# Reading a designed interface on a Uma2 family endonuclease, one variant at a time

The target is a Uma2 family endonuclease from *Nonomuraea typhae*; the sequence shown may be a single domain of it.

Target sequence: MSAAQDWHGPYTANDLADEFRFPSDQGFWELEEGYPVMSPWHGMDHDGAIVDLRRVLEAAAEKAGADVHISMIRINTAEGGSRVPDLSVVDGEAQRAARRAKATTMDAADVILVVEFVSPSNVARDHVTKRREYARSGIPYYWIVDLEPVPAITALTLHGTEYALQCKAEGDDELVVEKPFAVRISPVRLAEG

Starting binder, a 63-residue minibinder: MKLSEEQKEEVIEFAREELGEVEDPLFRYNLLGQLRAYARVSGRFSTLTNEQIREVVEEIKRR

In silico complex, binder last:
């Protein structure tokens, strides 16, 4: 019996910190119902779009007077899940409390919005698995960003235990929402980098 | 190719300026991805390899 047989049980987020077992050279490790999955790093276009969207959301939140923090944070999700969304908008006081406690994760209860940029290799997973997981976690808003073939932002809002469409923008149309705070953004501007 | 100590300090300072409290445990799991993304769009550090960025992240984790 080798140490490899100890991998069959459910894991926690802290288990993923073991770089020998979960090397980070190819992407981020997450938990899907307690089992490790790897999310590959994005390409240059996606990296630029993520940075730009964070800046837009930060400016919008400041203008609205919303006390939030916007970044990549590991989130404890439903049924033993652990995710690192491309961006999370979290309650500001909850984030400050997590830092004072030296926490390495935040609970989904403190997450307002999750944004995921779709890669070509995992589109179905992003639209089905994560959509259900985030909804079961009670996260009020979920945005799915496609950069190809036509840039698009699909904004979803939680209705009961499932997401419903809030609005969608494609190309040089503008996404205009008032919740969780007022935001106006054109998907094509994100794709330009 | 390994970064010099001076080069690592420059990238660490950049990380602090762009990402804030990078030494805080809350951001530790994602620092590699975030620093990679911000370096790529910066122009200053866009040619760093993933291994060089990992060297910086490991240094930040040690502090």

Every structure and outcome below was computed; none comes from a binding assay.

## L19Q, L32E and Q34E

The first variant carried three mutations on the binder's helices. On helix 1, Leu19 made only slight contact with the target's Arg54. On helix 2, Leu32 lay against the target's Ser24 and Trp41, and Gln34 against its Met72.

The consequence for complex formation was a large predicted loss, so the start remained the running best. The model gave no reliable placement for the new side chains. One likely factor is Glu32, which would put a charge where a hydrophobic side chain had met Trp41, but the three mutations were not separated.

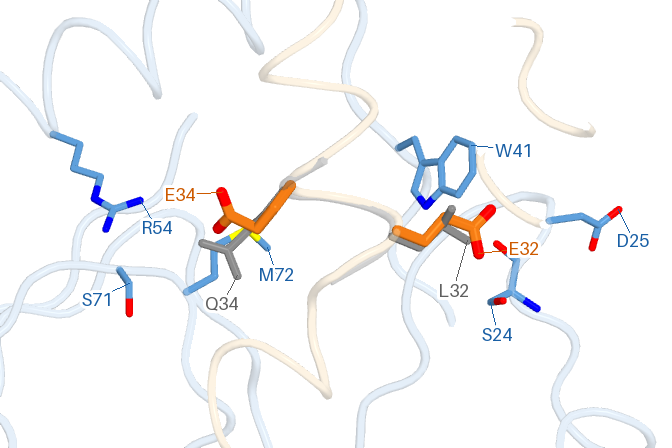
L32E and Q34E laid onto the earlier design's pose, near the target's Ser24, Trp41 and Met72 (old side chains gray, new ones orange, target residues blue). The close-ups each come from a single predicted structure, whose polar contacts are dashed; the text goes by what most predictions agree on, which may be fewer bonds.

## E21D and L26R

Both mutations fell in the loop after helix 1. Glu21 formed a salt bridge with the target's Arg99. Leu26 nestled among Ile73, Arg99, Thr104, Thr105 and Met106 of the target, and its backbone hydrogen-bonded to the backbone of Ala103.

The E21D, L26R variant showed far poorer predicted binding, and the running best did not change. Again the model could not settle on a pose. Asp21 keeps the negative charge, so the likelier problem is Arg26, a positive charge brought close to the target's Arg99.

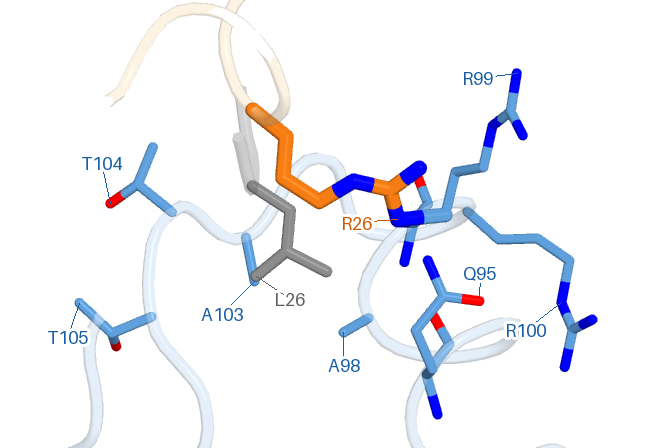
L26R beside the target's Gln95, Ala98, Arg99 and Ala103.

## Y29M, L32F and A37V

Tyr29, in the loop, hydrogen-bonded to the target's Asn14 and touched Ala17 and Thr104. Leu32 covered Ser24 and Trp41, and Ala37, further along helix 2, rested on Asp47.

As a variant of the running best, this triple mutant was predicted to be a stronger binder of the target. All three mutations were carried forward. Met29 gave up the hydrogen bond and sat against Ala13 and Thr104; Phe32 and Val37 kept their predecessors' neighbors. A plausible reason is the added hydrophobic bulk at 32 and 37, though the mutations came as a set.

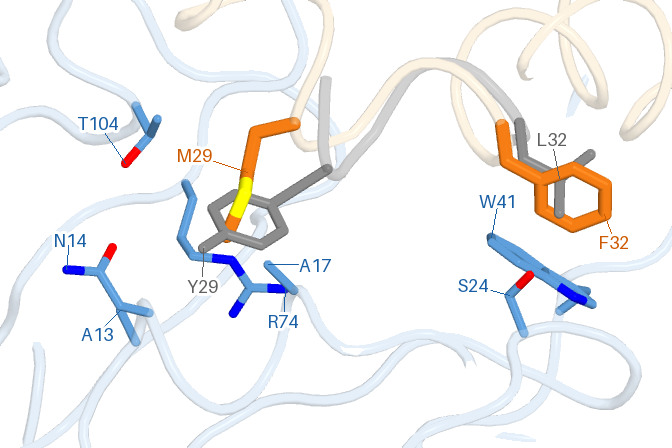
Y29M and L32F, with the target's Ala13, Asn14, Ser24, Trp41 and Thr104.

## D24N, L26K and V37S

Asp24, in the loop, made a salt bridge with the target's Arg99. Leu26 contacted Arg99, Thr105 and Met106 and kept its backbone hydrogen bond to Ala103. The newly adopted Val37 lay on Asp47.

Predicted binding strength for this variant seemed far lower than for the running best, which stayed in place. No dependable pose emerged. Charge offers a likely explanation: Asn24 cannot form the salt bridge with Arg99, and Lys26 adds a positive charge nearby.

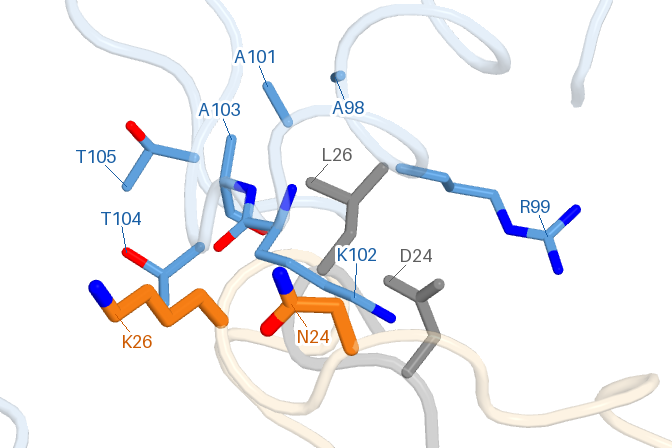
D24N and L26K laid onto the earlier design's pose, near the target's Arg99, Lys102 and Ala103.

## D24Q, F32R and N50T

Asp24 was changed again, this time to Gln. Phe32 sat against the target's Ser24 and Trp41, and Asn50, on helix 3, hydrogen-bonded to the backbone of the target's Asp25.

The consequence was another large predicted loss of complex formation, and nothing was carried forward. The pose was too uncertain to read new contacts. Losing the negative charge at 24 may have contributed, as may replacing an aromatic ring with a charged side chain at 32; this variant cannot apportion the blame.

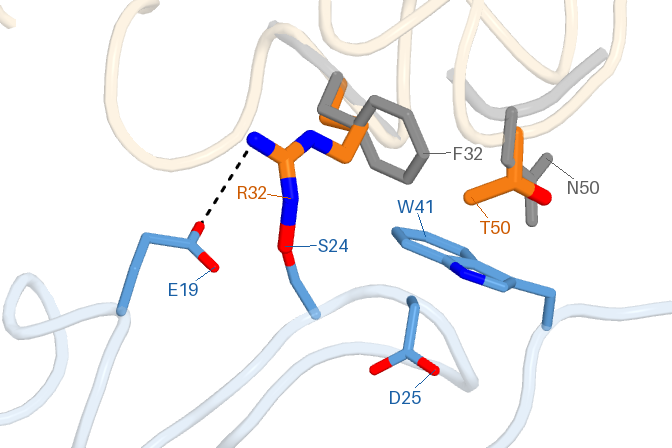
F32R and N50T, with the target's Ser24, Asp25 and Trp41.

## L26F and Y38F

Here Leu26, with its contacts to Arg99, Thr105 and Met106 and its backbone link to Ala103, was paired with Tyr38. That helix 2 residue touched the target's Val51 and Arg54 and hydrogen-bonded to Arg54.

The L26F, Y38F variant showed essentially unchanged predicted binding, so the running best was kept without these mutations. Phe26 reached His69, Gln95, Ala98, Arg99 and Met106, but the backbone hydrogen bond was gone. Phe38 lost its hydrogen bond and added contact with Met72. Wider hydrophobic contact may have offset the lost hydrogen bonds.

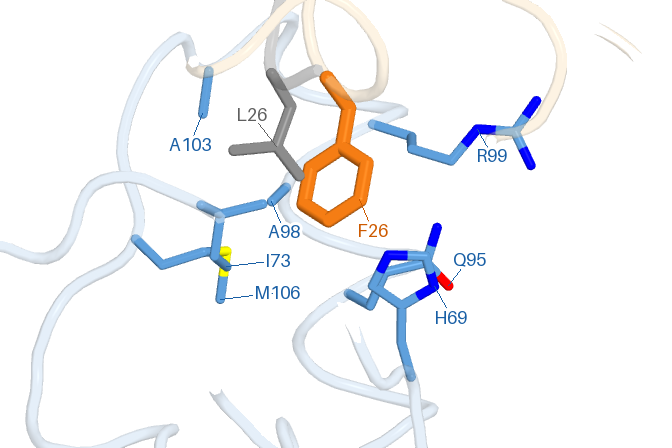
L26F among the target's His69, Gln95, Ala98, Arg99 and Met106.

## R36W and V41H

Both residues are on helix 2. Arg36 lay across the target's Trp41 and formed a salt bridge with Asp47. Val41 touched Asp47, Gly48 and Val51.

As a variant of the running best, R36W, V41H was predicted to be a far weaker binder of the target, and neither mutation was kept. This time the pose was readable. Trp36 still covered Trp41 but had no salt bridge, while His41 held on to Gly48 and Val51 only. The missing charge pairing with Asp47 is a reasonable suspect.

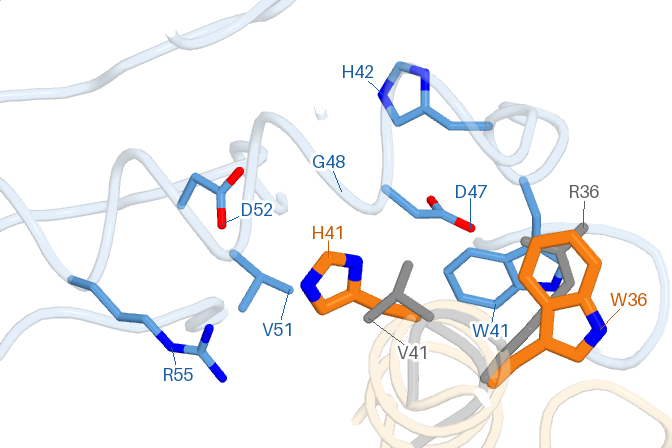
R36W and V41H, near the target's Trp41, Asp47, Gly48 and Val51.

## E18M, L26P and F27E

Glu18, on helix 1, hydrogen-bonded through its backbone to the target's Arg54. Leu26 kept its usual contacts, and its neighbor Phe27 met His69, Ile73, Gln95 and Arg99.

Predicted binding strength seemed far lower than for the running best, which was retained. No trustworthy pose was available. Swapping Phe27 for a charged Glu removes a large hydrophobic surface and may have hurt, but the other two mutations could equally be responsible.

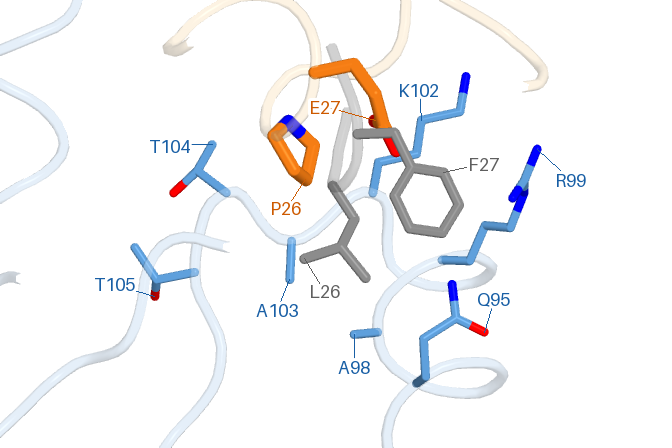
L26P and F27E, with the target's Gln95, Arg99, Ala103 and Thr104.

## L26F and R40M

Phe26 returned, now alongside a mutation at Arg40. That helix 2 residue formed a salt bridge with the target's Asp47, hydrogen-bonded to the backbone of His42 and touched Met44.

The consequence for complex formation was a predicted loss, plain but not among the largest, and the running best stood. Phe26 again spread over His69, Ile73, Gln95, Ala98, Arg99 and Met106. Met40 retained only the contact with Met44. Since L26F had been roughly neutral in different company, the uncharged Met40 is the likelier weakness.

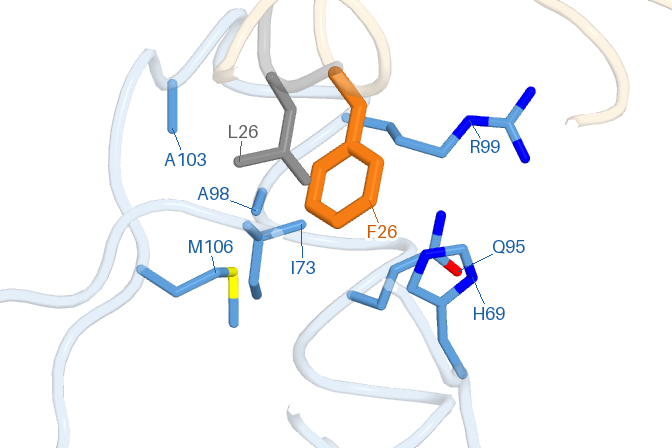
L26F beside the target's His69, Ile73, Gln95 and Arg99.

## E21W, R36W and R54K

Glu21 now touched Arg99 without a salt bridge. Arg36 held Trp41 and Asp47 as before. The binder's own Arg54, on helix 3, formed a salt bridge with the target's Glu19 and hydrogen-bonded to Ser24.

This variant showed far poorer predicted binding and was not carried forward. The new contacts could not be read with confidence. Lys54 preserves the positive charge, whereas Trp36 removes one opposite Asp47, so R36W is a likely contributor, though not an isolated one.

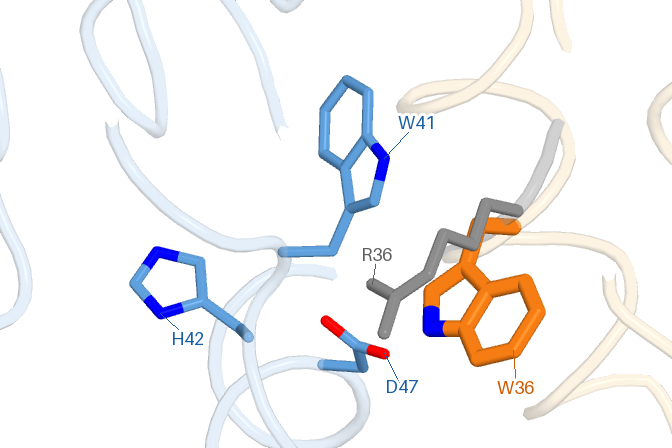
R36W, with the target's Trp41, His42 and Asp47.

## V37H and R40L

Val37 lay on the target's Asp47, and Arg40 made its salt bridge with that same residue, along with its contacts to His42 and Met44.

As a variant of the running best, V37H, R40L was predicted to be a far weaker binder, so both original residues stayed. His37 did gain partners: it touched Trp41 and hydrogen-bonded to Asp47 and the backbone of His42. Leu40, however, had no lasting contact with the target. The new hydrogen bonds apparently did not make up for the lost charge at 40.

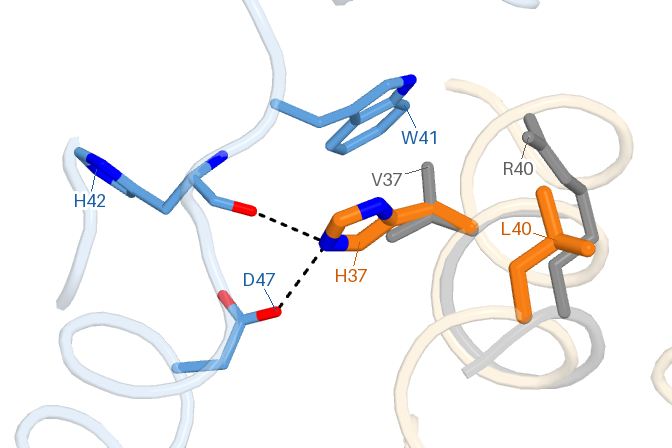
V37H and R40L, with the old binder laid onto the new pose, near the target's Trp41, His42 and Asp47.

## F27I and V41G

Phe27 touched the target's His69, Ile73, Gln95 and Arg99; Val41 touched Asp47, Gly48 and Val51.

Predicted binding strength for this variant seemed higher than for the running best, and both mutations were carried forward. Yet Ile27 made no steady contact with the target, and Gly41 only grazed its old neighbors. Elsewhere, Glu18 gained a salt bridge with the target's Arg54. That may help, but the contacts do not really explain the gain.

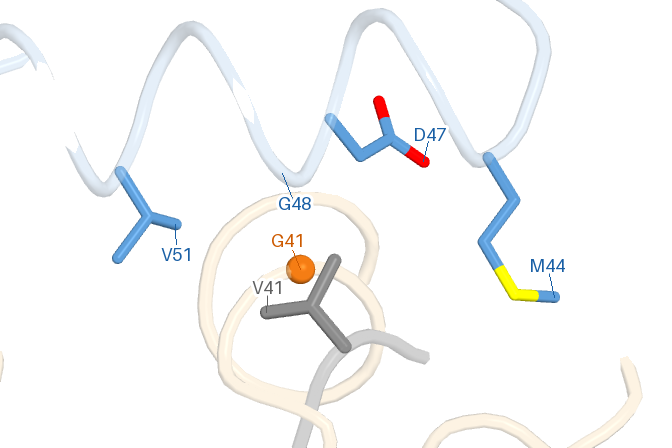
V41G, near the target's Met44, Asp47, Gly48 and Val51.

## Q34K and Y38A

On helix 2, Gln34 rested on the target's Met72, and Tyr38 lay against Val51, Arg54 and Met72.

The consequence for complex formation was a predicted gain, and both mutations joined the running best. Lys34 stayed on Met72, while Ala38 kept only a faint touch on Val51. In the loop, Asn30 picked up contact with Phe28 and a hydrogen bond to Arg74. Those shifts may have compensated for the smaller side chain, but the cause remains unclear.

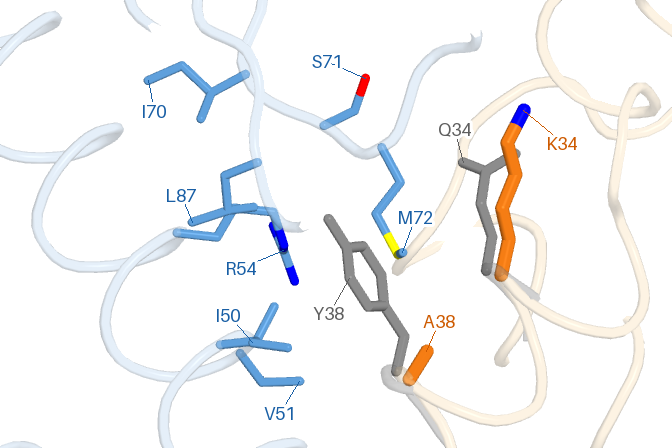
Q34K and Y38A, with the target's Val51, Arg54 and Met72.

## F32G, G33S and R36H

At the start of helix 2, Phe32 covered Ser24 and Trp41, and Gly33 made slight contact with Phe28 and Trp41. Arg36 lay on Trp41.

The F32G, G33S, R36H variant showed poorer predicted binding, and the running best was unchanged. Ser33 gained hydrogen bonds to the backbones of Ser24 and Gly27, and His36 stayed on Trp41. Gly32, though, had no steady contact. Loss of the aromatic side chain at 32 probably outweighed what Ser33 gained.

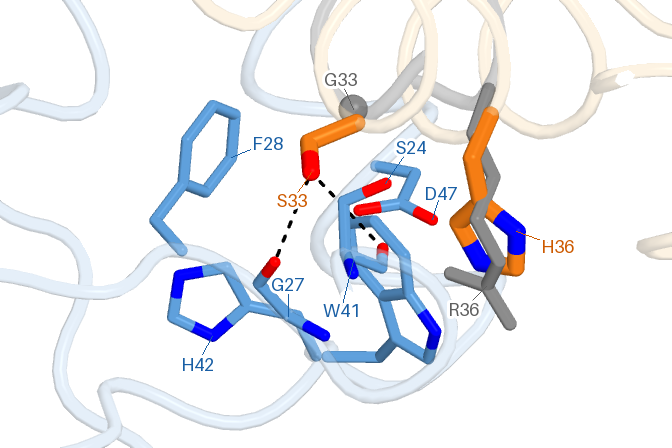
G33S and R36H, near the target's Ser24, Gly27, Phe28 and Trp41.

## E21Q, M29S and V37N

Glu21 made only faint contact with Arg99. Met29 touched Ala13, Arg74 and Thr104, and Val37 lay among Asp47, Ile50 and Met72.

As a variant of the running best, this one was predicted to be a far weaker binder and was set aside. Ser29 hydrogen-bonded to the backbone of Thr104 but lost Ala13 and Arg74. Asn37 hydrogen-bonded to Asp47 and still touched Ile50 and Met72. Replacing two hydrophobic side chains with polar ones is the likeliest cause.

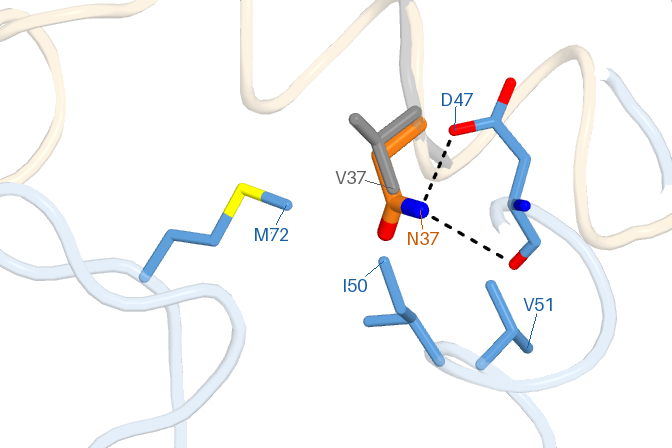
V37N, with the target's Asp47, Ile50, Val51 and Met72.

## The overall best design

The overall best is the running best that emerged from Q34K, Y38A. Relative to the start it carries F27I, Y29M, L32F, Q34K, A37V, Y38A and V41G, and it is predicted to bind far better.

Final binder: MKLSEEQKEEVIEFAREELGEVEDPLIRMNLFGKLRVAARGSGRFSTLTNEQIREVVEEIKRR

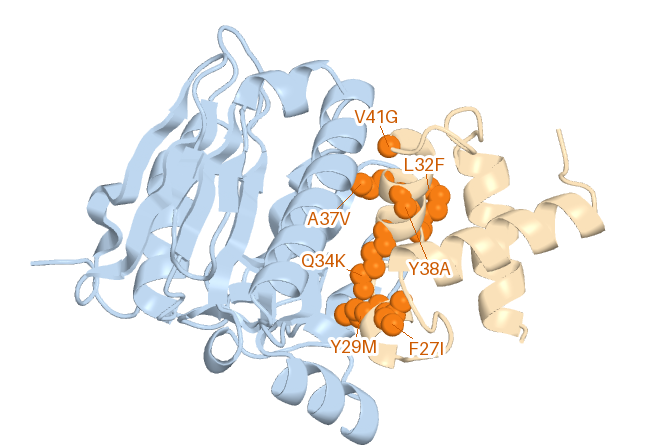
The whole final complex, with the target pale blue, the binder pale orange and the side chains that differ from the start shown as orange spheres.

## What this target wants from a binder

The predictions favor a negative charge at binder position 24, facing the target's Arg99, and a hydrophobic residue at 26. Leu serves there and Phe looked tolerable, whereas variants with Arg, Lys or Pro fared much worse.

On helix 2, they favor an aromatic Phe at 32 against Trp41, Val at 37 near Asp47, Ile50 and Met72, and Arg at 40 to pair with Asp47. Arg36 also looks worth keeping over Trp41: variants with Trp or His there all lost ground. Met suits position 29 better than Ser appears to, and Lys is acceptable at 34.

Large side chains are not needed everywhere. Ile27, Ala38 and Gly41 touch the target little, yet arrived in variants that improved.

What to avoid, on these predictions, is positive charge at 26, charge or a missing side chain at 32, polar residues at 37, and an uncharged residue at 40. Because the mutations were always tested in groups, each of these is a well-supported suspicion, not an isolated effect.